# Fitting a helical minibinder to a basic face of YncB

How does a small protein grip a surface crowded with positive charge? The site on endonuclease YncB, a thermonuclease-family protein from Ruminobacter, is built largely from strands, with arginines and lysines surrounding a few hydrophobic side chains. These long, flexible residues offer both charged tips and greasy stems, and water competes for every tip.

Target sequence: MTITGISHGRHRGFFRISGKILLSLLITSLFLTAPAEAAKHRKKAVTSYSYSCTIIRVSDGDTVKCLGSDRKAHKIRLKNIDAPEKSQQYGQESGGYLRGLVLRKKVSVTTFGTDRYGRELSVIHVNGINVNQKMVESGNAWAFRRYLSGNEARIYTGLEASARKNRRGLWKYPNPTEPSVYRHSKKAKRRK

The starting binder has 63 residues and meets the site with two helices: MLEELKKIEQEIVSRAYDLFQMAENNGGFSKEEIDLMLEALEKAAEILDDLQDEAREEEEEEQ

Every structure and effect described here comes from a computer prediction, not a measurement. Each design is compared with the parent, the best sequence up to that point.

## The rim of the site

What does L38E do to recognition of the target?

Result: Predicted recognition improves. The binder's L38, on helix 2, rests against the target's R104. Glutamate keeps that contact and adds a salt bridge, a plausible source of the gain. The binder also shifts: its S14 reaches target R71, while its F20 leaves target L67 and its E42 loses a bridge to R104. L38E is carried forward.

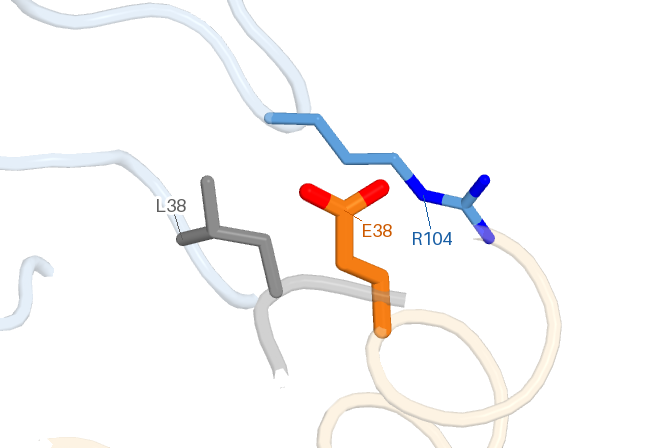
L38E beside target R104, with the old side chain gray, the new one orange and target residues blue. In every panel, a dashed line is a polar contact in that particular model; the text counts only contacts that most of the models share.

How does the Q10G design bind compared with the parent?

Result: It is predicted to bind far more weakly. On helix 1, the binder's Q10 hydrogen-bonds to the backbone of target R71 and lies against target K72. With glycine, no reliable binding arrangement emerges. Losing those contacts may be responsible, as may glycine's tendency to loosen helices.

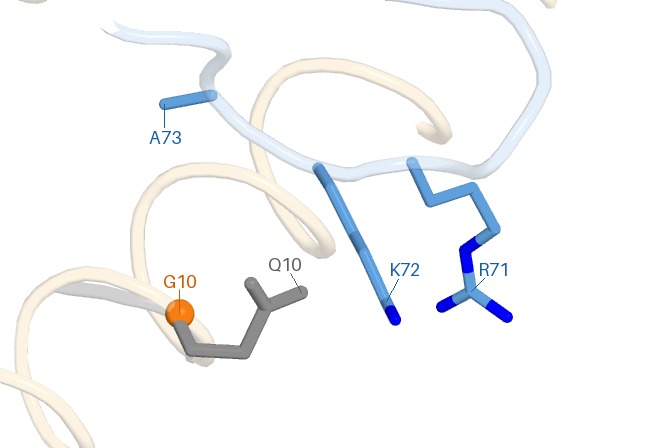
Q10G laid onto the parent's pose, with target R71, K72 and A73.

## Along the strands

If we make L41F, do we lose affinity?

Result: Yes, predicted affinity falls sharply. The binder's L41 makes a hydrophobic contact with target I56, but the phenylalanine version cannot be placed with confidence. Both side chains are greasy, so the ring's size or shape is the likely problem.

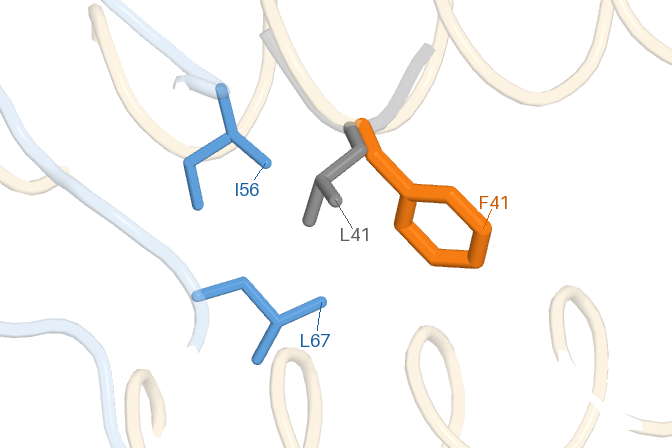
L41F with target I56 and L67.

How does E39K+A45G affect recognition?

Result: Predicted recognition suffers badly. In the parent, E39 only grazes target R104, and A45 sits against target R57. The double replacement has no convincing pose. Lysine brings positive charge toward an arginine, and glycine removes a methyl group and helix support, so either could be at fault.

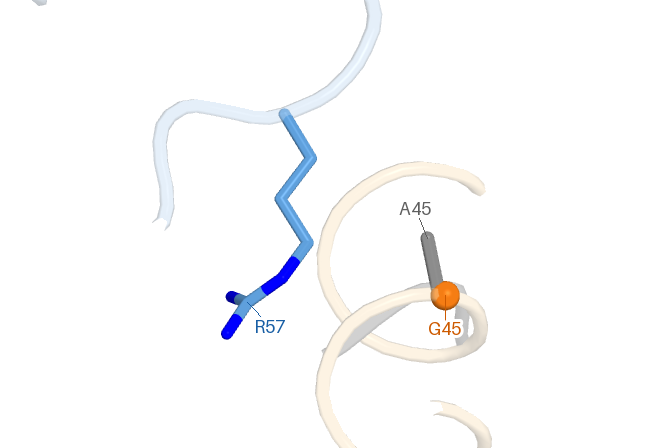
A45G laid onto the parent's pose, with target R57.

How tightly does E9Y+E57Y bind relative to the parent?

Result: Modelled binding is much weaker. The binder's E9 forms a salt bridge with target K65, while its E57 merely brushes target R190. Tyrosines remove both negative charges, and the complex becomes uncertain. The bridge looks the greater loss, though this design cannot separate the two.

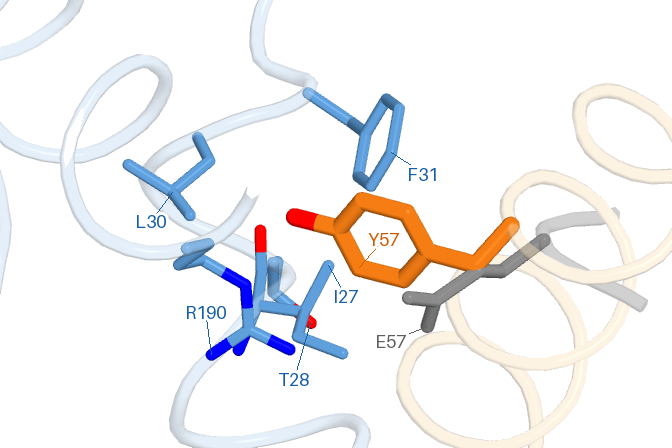
E57Y laid onto the parent's pose, with target I27, T28, L30, F31 and R190.

## Helix 2 and its neighbors

Does L51F cost affinity?

Result: Yes, predicted affinity drops steeply. The binder's L51 has no consistent contact with the target, yet phenylalanine leaves the design without a dependable pose. The contacts do not explain this.

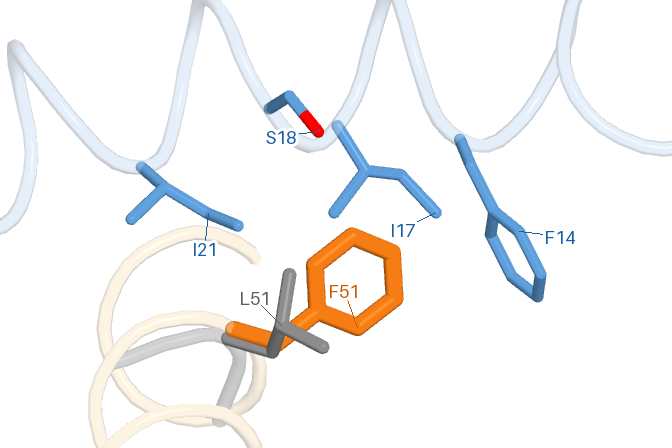
L51F laid onto the parent's pose, with target F14, I17, S18 and I21.

What happens to recognition with E42R?

Result: Computed recognition is far poorer. The binder's E42 lies against target R57 and L103 and forms a salt bridge with target R99. Arginine gives no trustworthy complex, probably because it trades that attraction for repulsion among the target's own arginines.

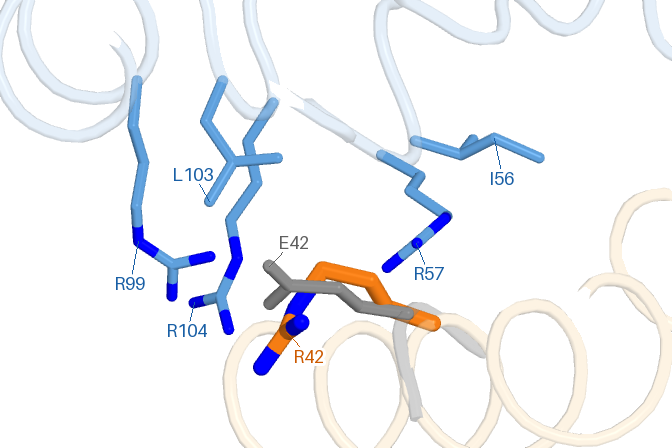
E42R laid onto the parent's pose, with target I56, R57, R99, L103 and R104.

## Acidic side chains at the edges

How does the E9A design compare with the parent in binding?

Result: It is expected to bind far more weakly. Alanine cannot make the salt bridge from binder E9 to target K65, and no clear pose is found. Because alanine is small and suits helices, the missing carboxylate is the likeliest cause. That loss could also account for the outcome of E9Y+E57Y.

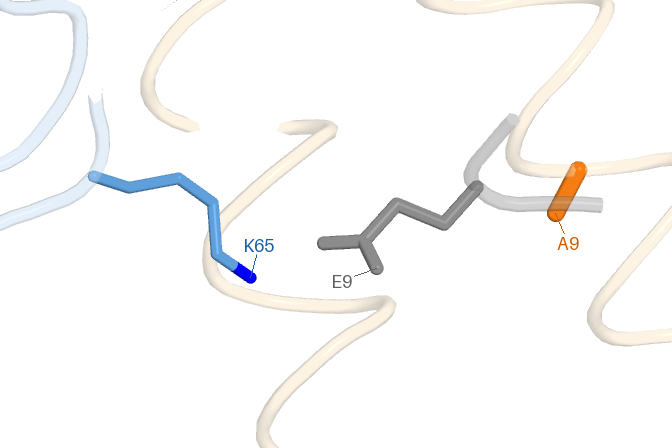
E9A laid onto the parent's pose, with target K65.

If we make E39W, does affinity fall?

Result: No, predicted affinity is kept. Tryptophan skims target R104, much as glutamate does. The pose shifts, bringing the binder's I12, A16 and Y17 against target T28, F31 and G68 respectively, without a net benefit. Position 39 seems not to need an acid, though lysine there remains untested alone. The parent keeps E39.

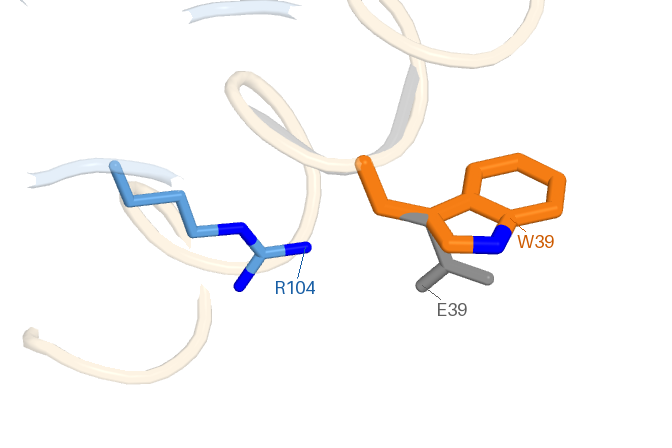
E39W with target R104, the old binder laid onto the new pose.

## Across both helices

Does L51M change how well the binder recognizes the target?

Result: Predicted recognition looks essentially the same. Like leucine, methionine makes no lasting target contact. In a shifted pose, binder E42 regains its bridge to target R104, and binder S14 slips off target R71. Perhaps this position accepts a flexible chain more readily than a rigid ring. L51 stays.

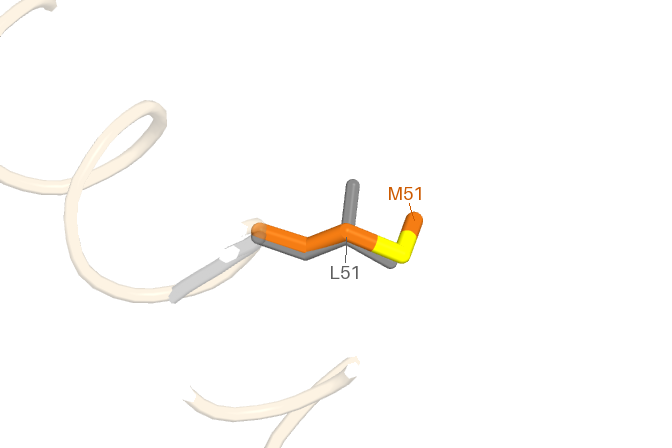
L51M, the old binder laid onto the new pose, with no target residue close enough to draw.

How does S14A+E46K bind compared with the parent?

Result: It is predicted to bind more tightly. On helix 1, A14 still touches target R71 but lacks serine's hydrogen bond to it. On helix 2, K46 lies against target R57 as glutamate did, and the pose adjusts. These contacts do not explain the gain, especially with a lysine arriving beside an arginine. Alanine may steady its helix, but neither replacement can be credited alone. Both are carried forward.

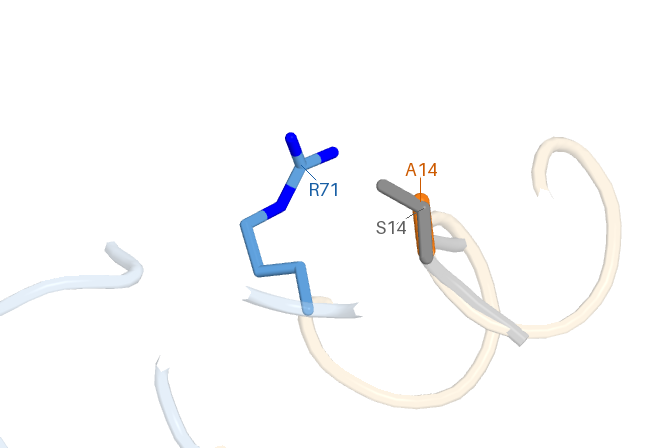
S14A with target R71, the old binder laid onto the new pose.

## The middle of the interface

Do we give up affinity with V13F?

Result: No, computed affinity holds about level. The binder's V13 nestles against target L67, K72 and A73, and phenylalanine extends that reach to I56 and K65. As the binder moves, its E9 meets target A73, its F20 meets target L67, and its A14 forms a backbone hydrogen bond with target R71. Its D49, however, stops resting against target R57. Broader contact brings no clear advantage, and V13 stays.

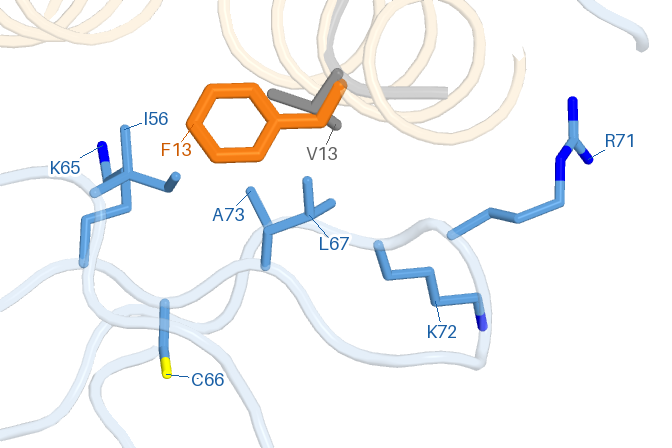
V13F with target I56, K65, L67, K72 and A73, the old binder laid onto the new pose.

What is the effect of A45S on recognition?

Result: Modelled recognition is about unchanged. Serine preserves alanine's contact with target R57 and adds a hydrogen bond to target K65. Elsewhere, binder E9 packs less against K65, binder Q10 loses a hydrogen bond to the backbone of target A73, and binder V13 leaves target L67. These changes may cancel out. The parent keeps A45.

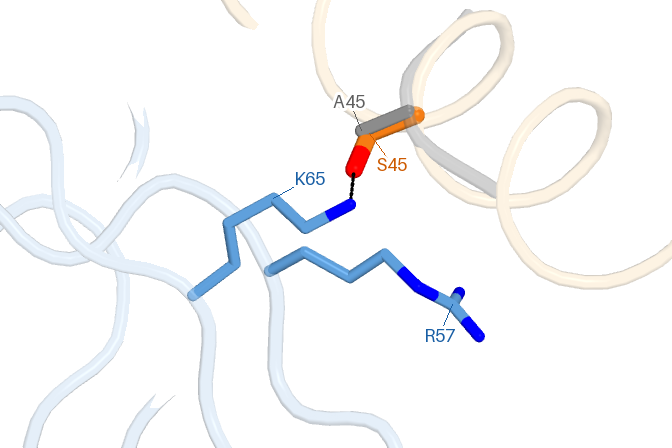
A45S with target R57 and K65, the old binder laid onto the new pose.

## The two ends of helix 2

How does the E38Y design bind next to its parent?

Result: Its predicted binding is tighter. Tyrosine gives up glutamate's salt bridge to target R104 but lies against both R104 and target T54. In the shifted pose, binder D35 takes over the bridge and binder F20 returns to target L67. Binder Q10 loses its backbone hydrogen bond to target A73, and binder D49 loses packing against target R57.

An aromatic ring is a good partner for arginine's flat tip. The progression from leucine to glutamate to tyrosine suggests that this position rewards engaging R104 beyond simple hydrophobic contact, by charge or by a ring. E38Y is carried forward.

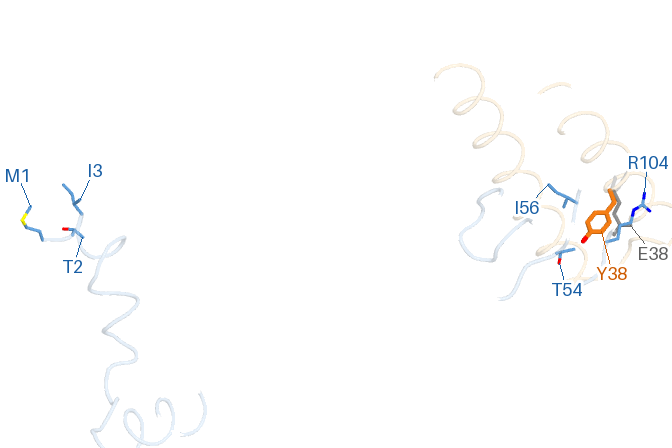
E38Y with target T54, I56 and R104.

Does making E54K lower affinity?

Result: No, predicted affinity is much the same. Neither side chain at binder position 54 touches the target consistently, which probably explains why reversing the charge matters so little. E54 stays.

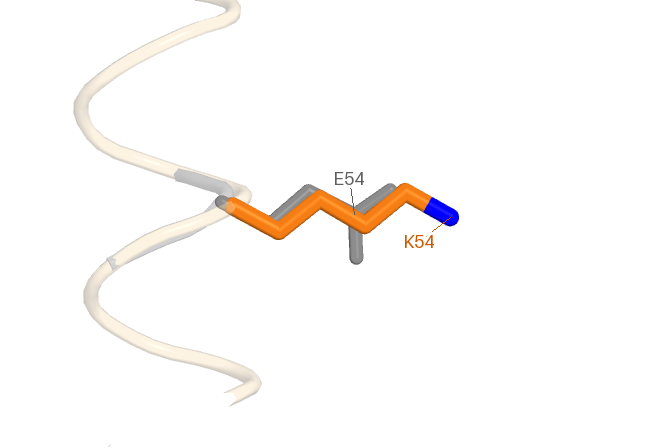
E54K, the old binder laid onto the new pose, with no target residue close enough to draw.

How does recognition respond to D49H?

Result: Predicted recognition suffers severely. The binder's D49 forms salt bridges with target R57 and K65. Histidine is bulkier and mostly neutral, so it is unlikely to hold that basic pair, and the design has no well-defined pose. D49 is retained.

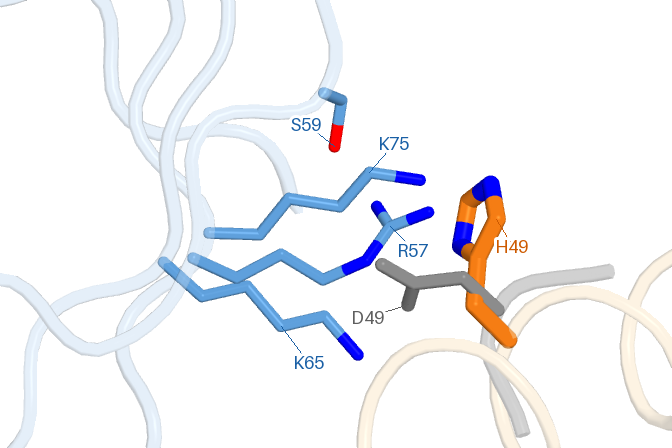
D49H with target R57, S59, K65 and K75.

## What this target wants

The best design carries S14A+L38Y+E46K relative to the start. It is predicted to bind far better, with a confidently modelled interface.

Final sequence: MLEELKKIEQEIVARAYDLFQMAENNGGFSKEEIDLMYEALEKAAKILDDLQDEAREEEEEEQ

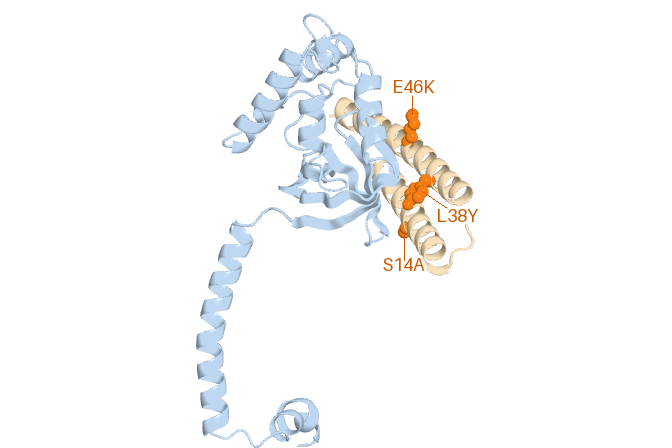
The final complex, with the target pale blue, the binder pale orange and side chains that differ from the start as orange spheres.

The predictions favor acids placed directly against the target's bases: binder E9 at K65, E42 at R99, and D49 between R57 and K65. Binder D18, D35 and E61 also form modelled bridges, to target R71, R104 and R190, but are never varied. Overall charge seems less important than placement, since the favored design has a lysine at 46 and position 54 tolerates one.

Among the binder's uncharged residues, the predictions favor glutamine at 10, leucine at 41 against target I56, and tyrosine at 38 against target T54 and R104. Position 13 accepts valine or phenylalanine, and 45 accepts alanine or serine. Alanine at 14 is supported only together with K46. The untested Y17 and F20 cover target L67.

The predictions argue against removing the acids at 9, 42 or 49, putting glycine at 10, or introducing phenylalanine at 41 or 51.